Biochemist: The target is a 4-oxalocrotonate tautomerase-like domain-containing protein from Alphaproteobacteria: MPHVMLHLAAGRSEAEKRRLADALADAVTAAIGSPADTISVAIEDVPMDDWPQFHRREIVARPALLFRPPGYTL

The starting antibody Fv, numbered sequentially along each chain, is: VH: QVQLVQSGAEVKKPGASVKVSCKASGYDFDIYLINWMRQAPGQGLEWMGWIRPENGKTTYADKFQGRVTFTLDTSISTAYMELSRLRSDDTAVYYCARGFKIGDIYLVSKWGQGTLVTVSS VL: DVVMTQSPLSLPVTLGQPASISCRSSQSLRVSIGLDLLHWYLQKPGQSPQLLIYLASFRNWGVPDRFSGSGSGTDFTLKISRVEAEDVGVYYCMQALQLPPTFGQGTKLEIK

Computed backbone of the complex, before any changes:
């Protein structure tokens, strides 16, 4: 029952987000074998101006959860 | 909500100095850069520099190097810009603006209301 | 310094009609990660600038979808699909590739 929560800097269209959600679900099936009907994908926009605070709270503050660190720093 | 509130309008004589304050609220002050911009009457925008609240490091535009100083009082989440040896062509609205860098990306998004500084004899 | 050139400098528009503003840079604003470091601001009469479009094409939070940005490298365009009375003001592009960041001269949009 995988659930993917993607936080995304705001500005993408609904069509782009639908393609992205489908691609993420496909990647979960390919990587760990989860059946498609068991996967849910949520996408939450984050205003770009809030990204530094989001980054502190959700990325920097949660190192044990971070399986792929960003290639940027702030 | 994010706010940058600047000090009130000032009238100065040539040769004087002015110090403008910028009080930040609604966010963690040390996360973001504080930029200083100005806009002469009827003219475009000009970057003066920035200060990093996390460490106090400053970068000044070459045009203002030697005349401008940025400082902080982090205990009250306030930035200051001081411009010395004022001339009549320093008459402008001065803005503080919150910005950030993420890798190569530099963005300025939230601006204070502006402070009119008038320099006249 | 990177020189930013806007056209037109004055843009009278009939209410409800489209508007288009051009911005050109003296050098490419594109970085290796495939982004263009070009931002658009609106300064409404008596107000401070507000961010409309960042990285050439992304709408800032709360900006109506009638605003769109396009272009890459040295040539950029801001479009308003249907101009409303609240869109009046001066539009600026800004390059954020190099210090000092530099602004275009501004485009004053007015309802005629």

Structural biologist: All structures, and all verdicts on whether binding rises, falls or holds, are computed rather than measured.

Biochemist: What is the binding outcome of heavy-chain tyrosine 32 to isoleucine with light-chain phenylalanine 58 to leucine? The tyrosine contacts target Pro52 and hydrogen-bonds to the Asp49 backbone; the phenylalanine rests on target Gly11 and Arg12.

Structural biologist: No meaningful shift is predicted, so the start remains the running best. Leucine keeps both contacts, suggesting an aromatic ring is dispensable there. Isoleucine makes no lasting contact, and the contacts don't explain why that is tolerated.

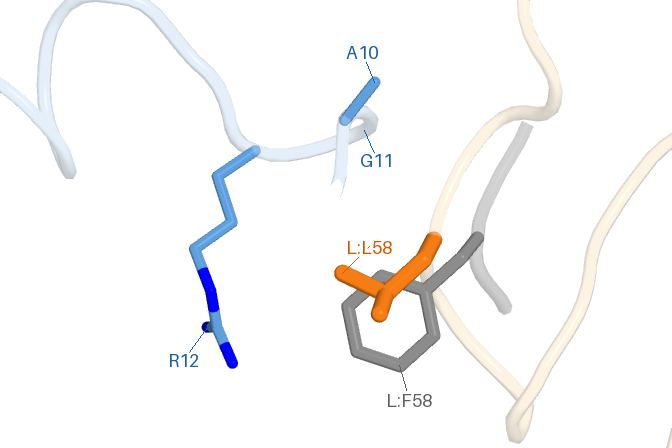
Light-chain phenylalanine 58 to leucine, with the old side chain gray, the new one orange, and target Ala10, Gly11 and Arg12 blue. These views use one predicted model apiece and draw its polar contacts as dashes; the text follows the consensus of the predictions, so the two can differ.

Biochemist: How does a variant with heavy-chain isoleucine 31 to leucine, arginine 98 to lysine and isoleucine 105 to leucine, plus light-chain tyrosine 54 to phenylalanine, compare? Ile31 touches target Pro52, Gln53 and Arg56, and Arg98 holds target Asp49 by a salt bridge and a hydrogen bond to its backbone. Ile105 grazes target Met48, while Tyr54 lies against it and hydrogen-bonds to the target's Ala10 backbone.

Structural biologist: It falls short of the running best in predicted affinity, with no reliable placement on the target. Lysine may not reproduce arginine's bonding geometry, and phenylalanine lacks the hydroxyl, but no substitution is isolated.

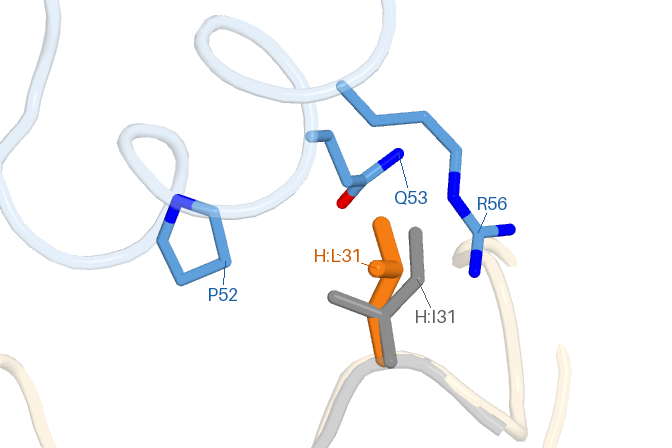
Heavy-chain isoleucine 31 to leucine, beside target Pro52, Gln53 and Arg56.

Biochemist: Imagine only heavy-chain tyrosine 32 to asparagine and glycine 103 to threonine. The tyrosine meets target Asp49 and Pro52; the glycine shares a backbone hydrogen bond with target Thr73. How would affinity compare?

Structural biologist: It is predicted to be lower. Asn32 only brushes target Pro52, Thr103 leans on target Tyr72, and both hydrogen bonds disappear, which probably explains the drop. Light-chain Trp61 also trades target Ala10 for Asp45.

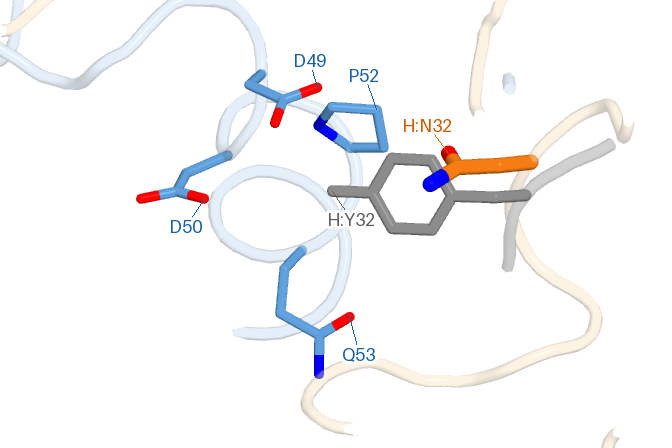
Heavy-chain tyrosine 32 to asparagine, near target Asp49, Asp50, Pro52 and Gln53.

Biochemist: Tell me whether heavy-chain phenylalanine 100 to aspartate with light-chain tyrosine 54 to asparagine gains or loses affinity. Phe100 covers target Met48, Asp49 and Pro52; Tyr54 meets target Ala10 and Met48.

Structural biologist: It loses heavily in the prediction, and no dependable complex emerges. Plausibly, Met48 misses both aromatic neighbours, while Asp49 repels the new carboxylate.

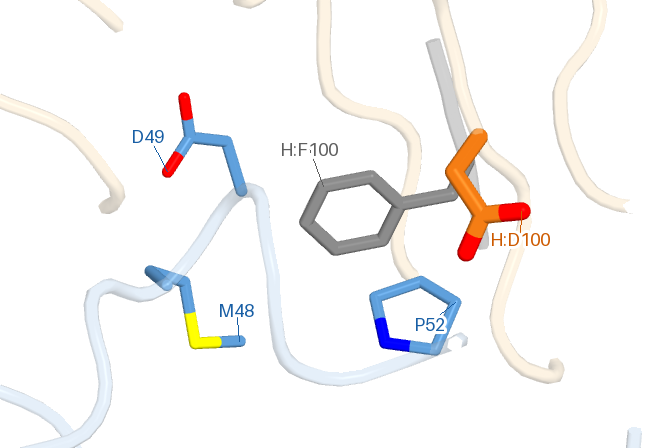
Heavy-chain phenylalanine 100 to aspartate, near target Met48, Asp49 and Pro52.

Biochemist: What comes of heavy-chain isoleucine 31 to valine and arginine 98 to histidine? The isoleucine lies along target Pro52, Gln53 and Arg56, and the arginine pairs with target Asp49.

Structural biologist: A large reduction in predicted binding, with the arrangement left uncertain. Histidine is shorter and mostly neutral, so it probably cannot maintain the salt bridge, though valine may contribute.

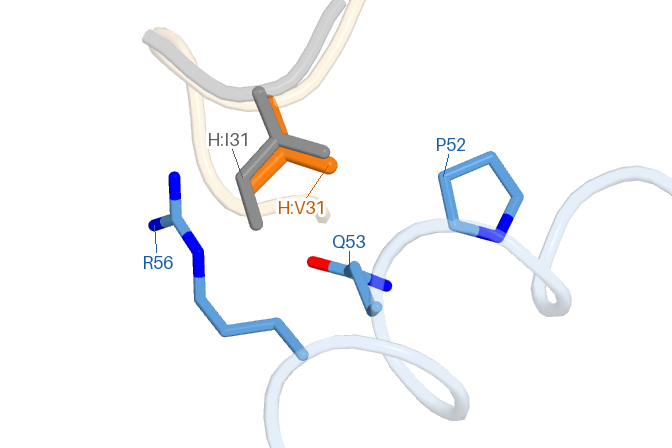
Heavy-chain isoleucine 31 to valine, beside target Pro52, Gln53 and Arg56.

Biochemist: How does heavy-chain aspartate 28 to serine with serine 109 to lysine compare with the running best? Asp28 forms a salt bridge with target Arg56; Ser109 touches and hydrogen-bonds to target Asp49.

Structural biologist: Its computed affinity falls short, and its contacts cannot be assigned reliably. Lysine might seem a natural partner for Asp49, but it may be too long for a spot near heavy-chain Arg98 and Lys110, which already supply positive charge.

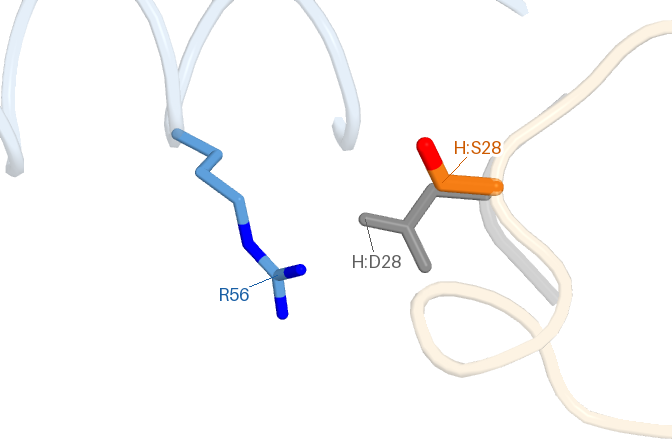
Heavy-chain aspartate 28 to serine, beside target Arg56.

Biochemist: Imagine heavy-chain isoleucine 31 to glutamine, isoleucine 102 to methionine and leucine 107 to phenylalanine, plus light-chain arginine 59 to leucine. Ile31 meets target Pro52, Gln53 and Arg56; Ile102 meets target Trp51, Tyr72 and Leu74. Leu107 touches target Met48, and Arg59 skims target Ala10 and Gly11. How would affinity compare?

Structural biologist: Predicted affinity is higher, and all four enter the running best. Gln31 hydrogen-bonds to the target's Pro52 backbone, Met102 keeps the same partners, and Phe107 reaches target Asp49 as well as Met48. Light-chain Leu59 makes a backbone hydrogen bond with target Gly11. Heavy-chain Phe100 gains target Leu74, while heavy-chain Ser109 keeps only its hydrogen bond to Asp49. Fuller hydrophobic packing and the added bonds may both help.

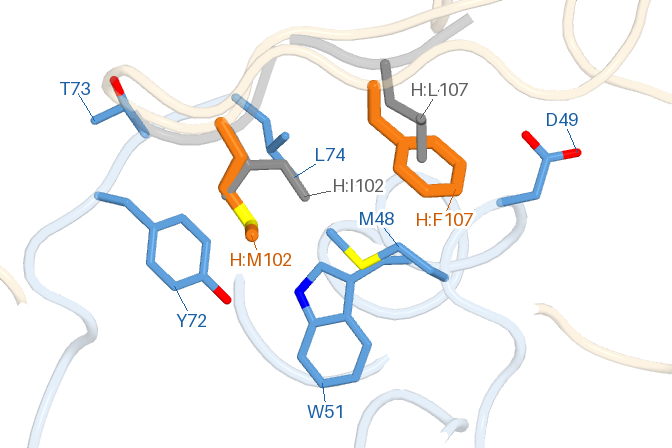
Heavy-chain isoleucine 102 to methionine and leucine 107 to phenylalanine, among target Met48, Asp49, Trp51, Tyr72 and Leu74.

Biochemist: Does heavy-chain proline 53 to alanine with serine 109 to alanine gain or lose affinity? The proline has no stable target contact, and the serine hydrogen-bonds to target Asp49.

Structural biologist: It gains predicted affinity, and both substitutions join the running best. Ala109 nestles against Asp49 without the hydrogen bond, and heavy-chain Asp28 loses its bridge to target Arg56. The contacts don't explain the gain; removing proline might let its loop settle differently.

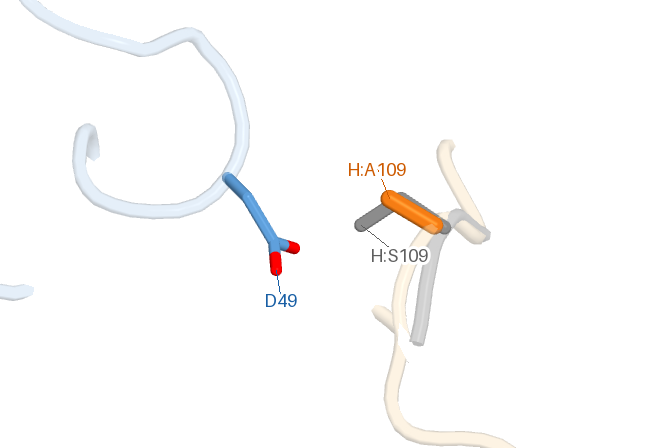
Heavy-chain serine 109 to alanine, beside target Asp49.

Biochemist: What is the outcome of heavy-chain methionine 102 to isoleucine and phenylalanine 107 to leucine? Methionine sits against target Trp51, Tyr72 and Leu74, and phenylalanine against target Met48 and Asp49.

Structural biologist: A reduction in modelled binding. Ile102 keeps those partners, but Leu107 reaches only Met48. Heavy-chain Tyr32 and Gly103 lose hydrogen bonds to target Gln53 and Thr73, and heavy-chain Phe100 leaves target Leu74, although heavy-chain Arg98 gains a bridge to target Asp50. Flexible methionine and broad phenylalanine, as a pair, seem to seat the loop better.

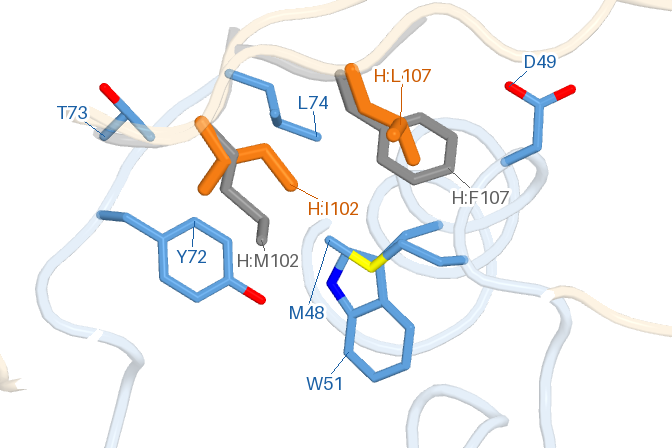
Heavy-chain methionine 102 to isoleucine and phenylalanine 107 to leucine, among target Met48, Asp49, Trp51, Tyr72 and Leu74.

Biochemist: How does heavy-chain glutamine 31 to valine with phenylalanine 107 to leucine compare? Glutamine hydrogen-bonds to target Pro52 and touches Gln53 and Arg56; phenylalanine covers target Met48 and Asp49.

Structural biologist: It falls far short in predicted affinity. Val31 loses the hydrogen bond and Gln53, and Leu107 loses Asp49. The shifts at heavy-chain Tyr32, Arg98 and Phe100 recur. Since the previous variant also has Leu107, the steeper drop suggests that glutamine's amide matters.

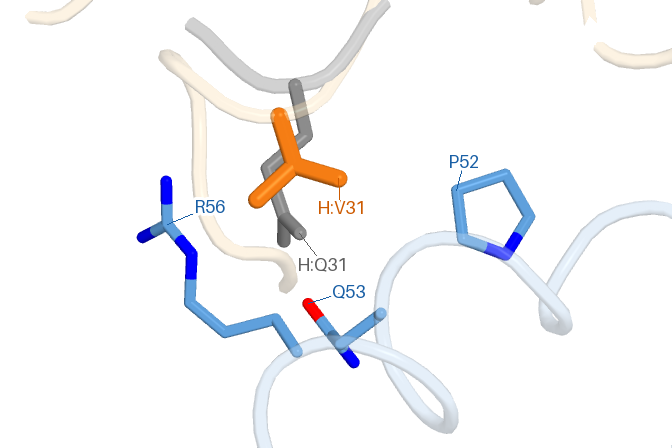
Heavy-chain glutamine 31 to valine, beside target Pro52, Gln53 and Arg56.

Biochemist: Imagine heavy-chain glutamine 31 to phenylalanine, lysine 101 to tyrosine and methionine 102 to leucine, with light-chain leucine 59 to arginine. Gln31 and Leu59 bond to the target backbone at Pro52 and Gly11. Lys101 grazes target Thr73 and Leu74, and Met102 meets target Trp51, Tyr72 and Leu74. Where would affinity stand?

Structural biologist: Much lower, by prediction. Tyr101 and Leu102 keep their predecessors' contacts, but Phe31 touches only target Arg56, which loses its bridge to heavy-chain Asp30. Arg59 merely skims target Ala10 and Gly11. Losing that bridge and both hydrogen bonds is the likely cost.

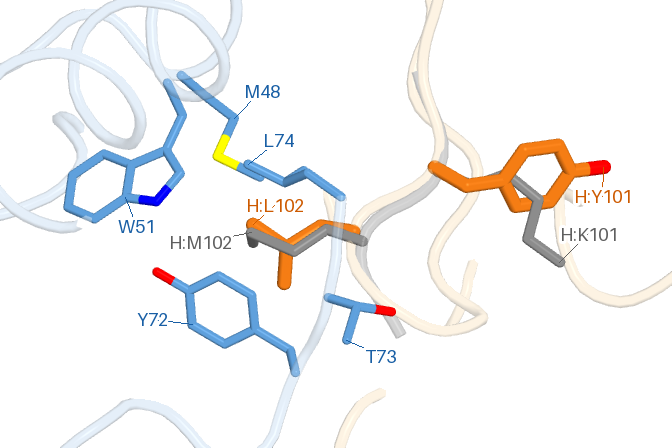
Heavy-chain methionine 102 to leucine and lysine 101 to tyrosine, near target Trp51, Tyr72, Thr73 and Leu74.

Biochemist: Tell me whether affinity rises or falls with heavy-chain aspartate 30 to tyrosine, glutamine 31 to serine and alanine 109 to lysine, plus light-chain tryptophan 61 to histidine. Asp30 pairs with target Arg56, Gln31 bonds to target Pro52, Ala109 touches target Asp49, and Trp61 spans target Ala10, Asp45 and Pro47.

Structural biologist: Computed affinity falls sharply, leaving no trustworthy geometry. Lysine may again crowd Asp49, while the other substitutions remove a charge, shorten a hydrogen-bonding side chain and shrink an aromatic surface.

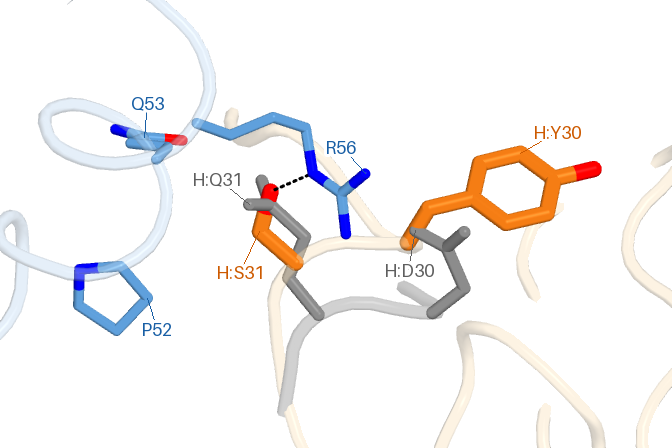
Heavy-chain glutamine 31 to serine and aspartate 30 to tyrosine, beside target Pro52, Gln53 and Arg56.

Biochemist: What results from heavy-chain glutamine 31 to glutamate with light-chain tyrosine 54 to phenylalanine? The present residues hydrogen-bond to the target backbone at Pro52 and Ala10, respectively.

Structural biologist: A large predicted reduction in binding. Glu31 gains a salt bridge to target Arg56 and Phe54 still touches target Met48, but both hydrogen bonds vanish, and light-chain Trp61 loses target Asp45. Similar shapes and an extra charge pair apparently cannot replace the missing donors.

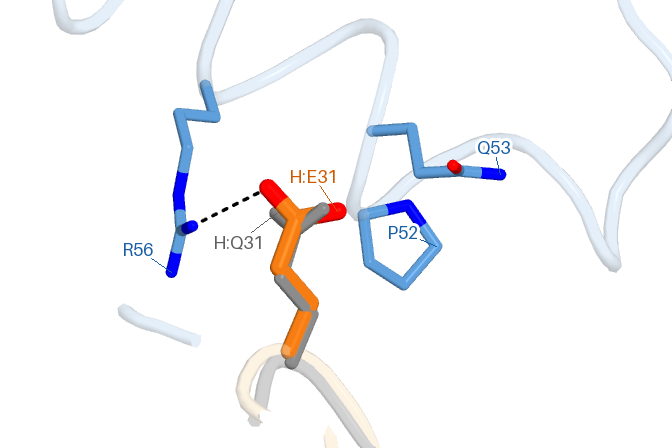
Heavy-chain glutamine 31 to glutamate, beside target Pro52, Gln53 and Arg56.

Biochemist: How does heavy-chain tyrosine 27 to histidine with alanine 109 to lysine compare? Tyr27 just brushes target Gln53, and Ala109 rests on target Asp49.

Structural biologist: It trails the running best badly in predicted affinity, with no credible bound arrangement. Each variant carrying Lys109 fares poorly, which suggests limited room, although that substitution never appears alone.

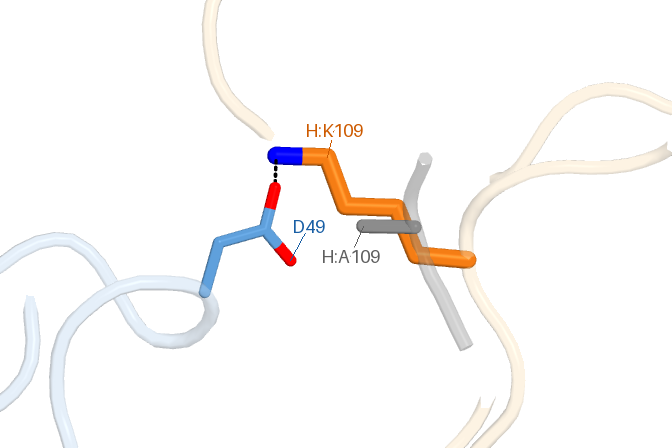
Heavy-chain alanine 109 to lysine, beside target Asp49.

Biochemist: Imagine heavy-chain glutamine 31 to valine and lysine 57 to glutamate, with light-chain aspartate 36 to asparagine and phenylalanine 58 to tyrosine. Gln31 meets target Pro52, Gln53 and Arg56, Phe58 meets target Gly11 and Arg12, and the others make no persistent contact. How would affinity compare?

Structural biologist: It is expected to be lower. Glu57 and Asn36 stay off the target. Tyr58 adds a hydrogen bond to target Arg12, and heavy-chain Asp28 regains target Arg56. These gains seem outweighed: Val31 lacks the bond to Pro52, heavy-chain Tyr32 loses its bond to Gln53, and light-chain Trp61 leaves target Asp45.

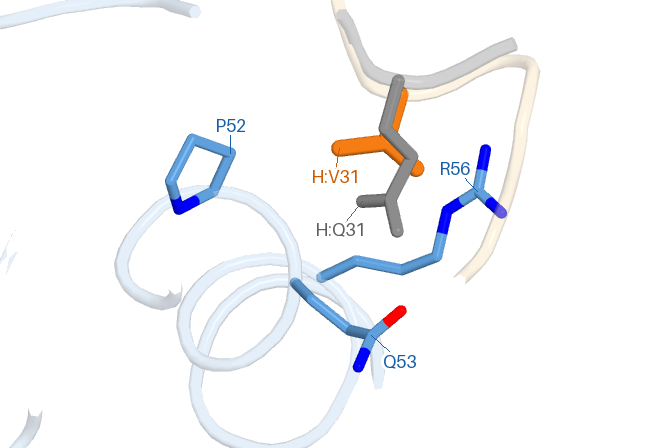
Heavy-chain glutamine 31 to valine, near target Pro52, Gln53 and Arg56.

Biochemist: Does heavy-chain phenylalanine 100 to valine with light-chain tyrosine 54 to tryptophan gain or lose affinity? Phe100 contacts target Met48, Asp49, Pro52 and Leu74; Tyr54 contacts target Ala10 and Met48.

Structural biologist: It loses a great deal of predicted affinity, and its placement is unresolved. Valine probably underfills the space, while tryptophan adds bulk and lacks the hydroxyl.

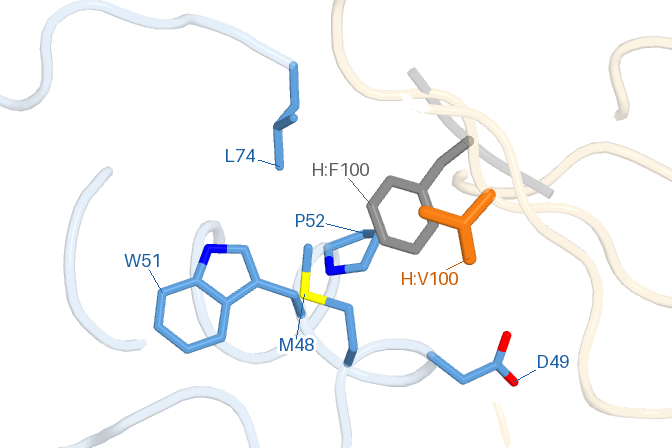
Heavy-chain phenylalanine 100 to valine, among target Met48, Asp49, Trp51, Pro52 and Leu74.

Biochemist: Which design is best overall?

Structural biologist: The one carrying heavy-chain Gln31, Ala53, Met102, Phe107 and Ala109 with light-chain Leu59. It is predicted to bind far better than the start, with moderate confidence in its interface. Its sequence is: VH: QVQLVQSGAEVKKPGASVKVSCKASGYDFDQYLINWMRQAPGQGLEWMGWIRAENGKTTYADKFQGRVTFTLDTSISTAYMELSRLRSDDTAVYYCARGFKMGDIYFVAKWGQGTLVTVSS VL: DVVMTQSPLSLPVTLGQPASISCRSSQSLRVSIGLDLLHWYLQKPGQSPQLLIYLASFLNWGVPDRFSGSGSGTDFTLKISRVEAEDVGVYYCMQALQLPPTFGQGTKLEIK

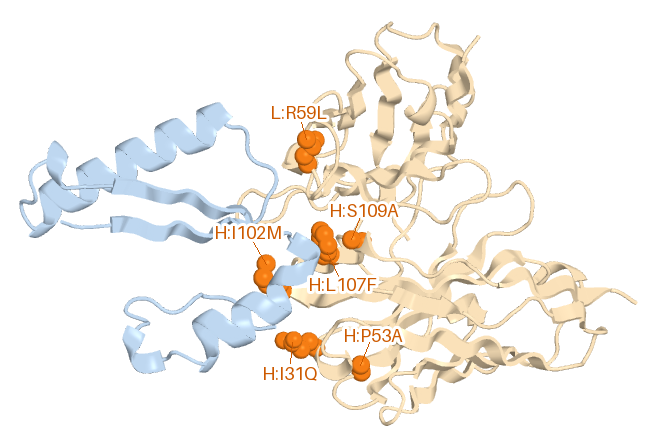
The whole final complex, with the target pale blue, the binder pale orange and side chains that differ from the start as orange spheres.

Biochemist: What does this target want from a binder?

Structural biologist: The predictions favor hydrophobic cover over target Met48, Trp51, Tyr72 and Leu74, from heavy-chain Phe100, Met102 and Phe107. They favor hydrogen bonds to the target backbone, from heavy-chain Gln31 and light-chain Tyr54 and from the backbones of heavy-chain Gly103 and light-chain Leu59. Heavy-chain Arg98 and Asp30 complement the charges of target Asp49 and Arg56.

Because the substitutions come in groups, individual roles remain inferences. Still, the predictions argue against lysine in place of a small residue at heavy-chain 109, shrinking the central aromatics, replacing heavy-chain Arg98, or giving up the donors at heavy-chain 31 and light-chain 54.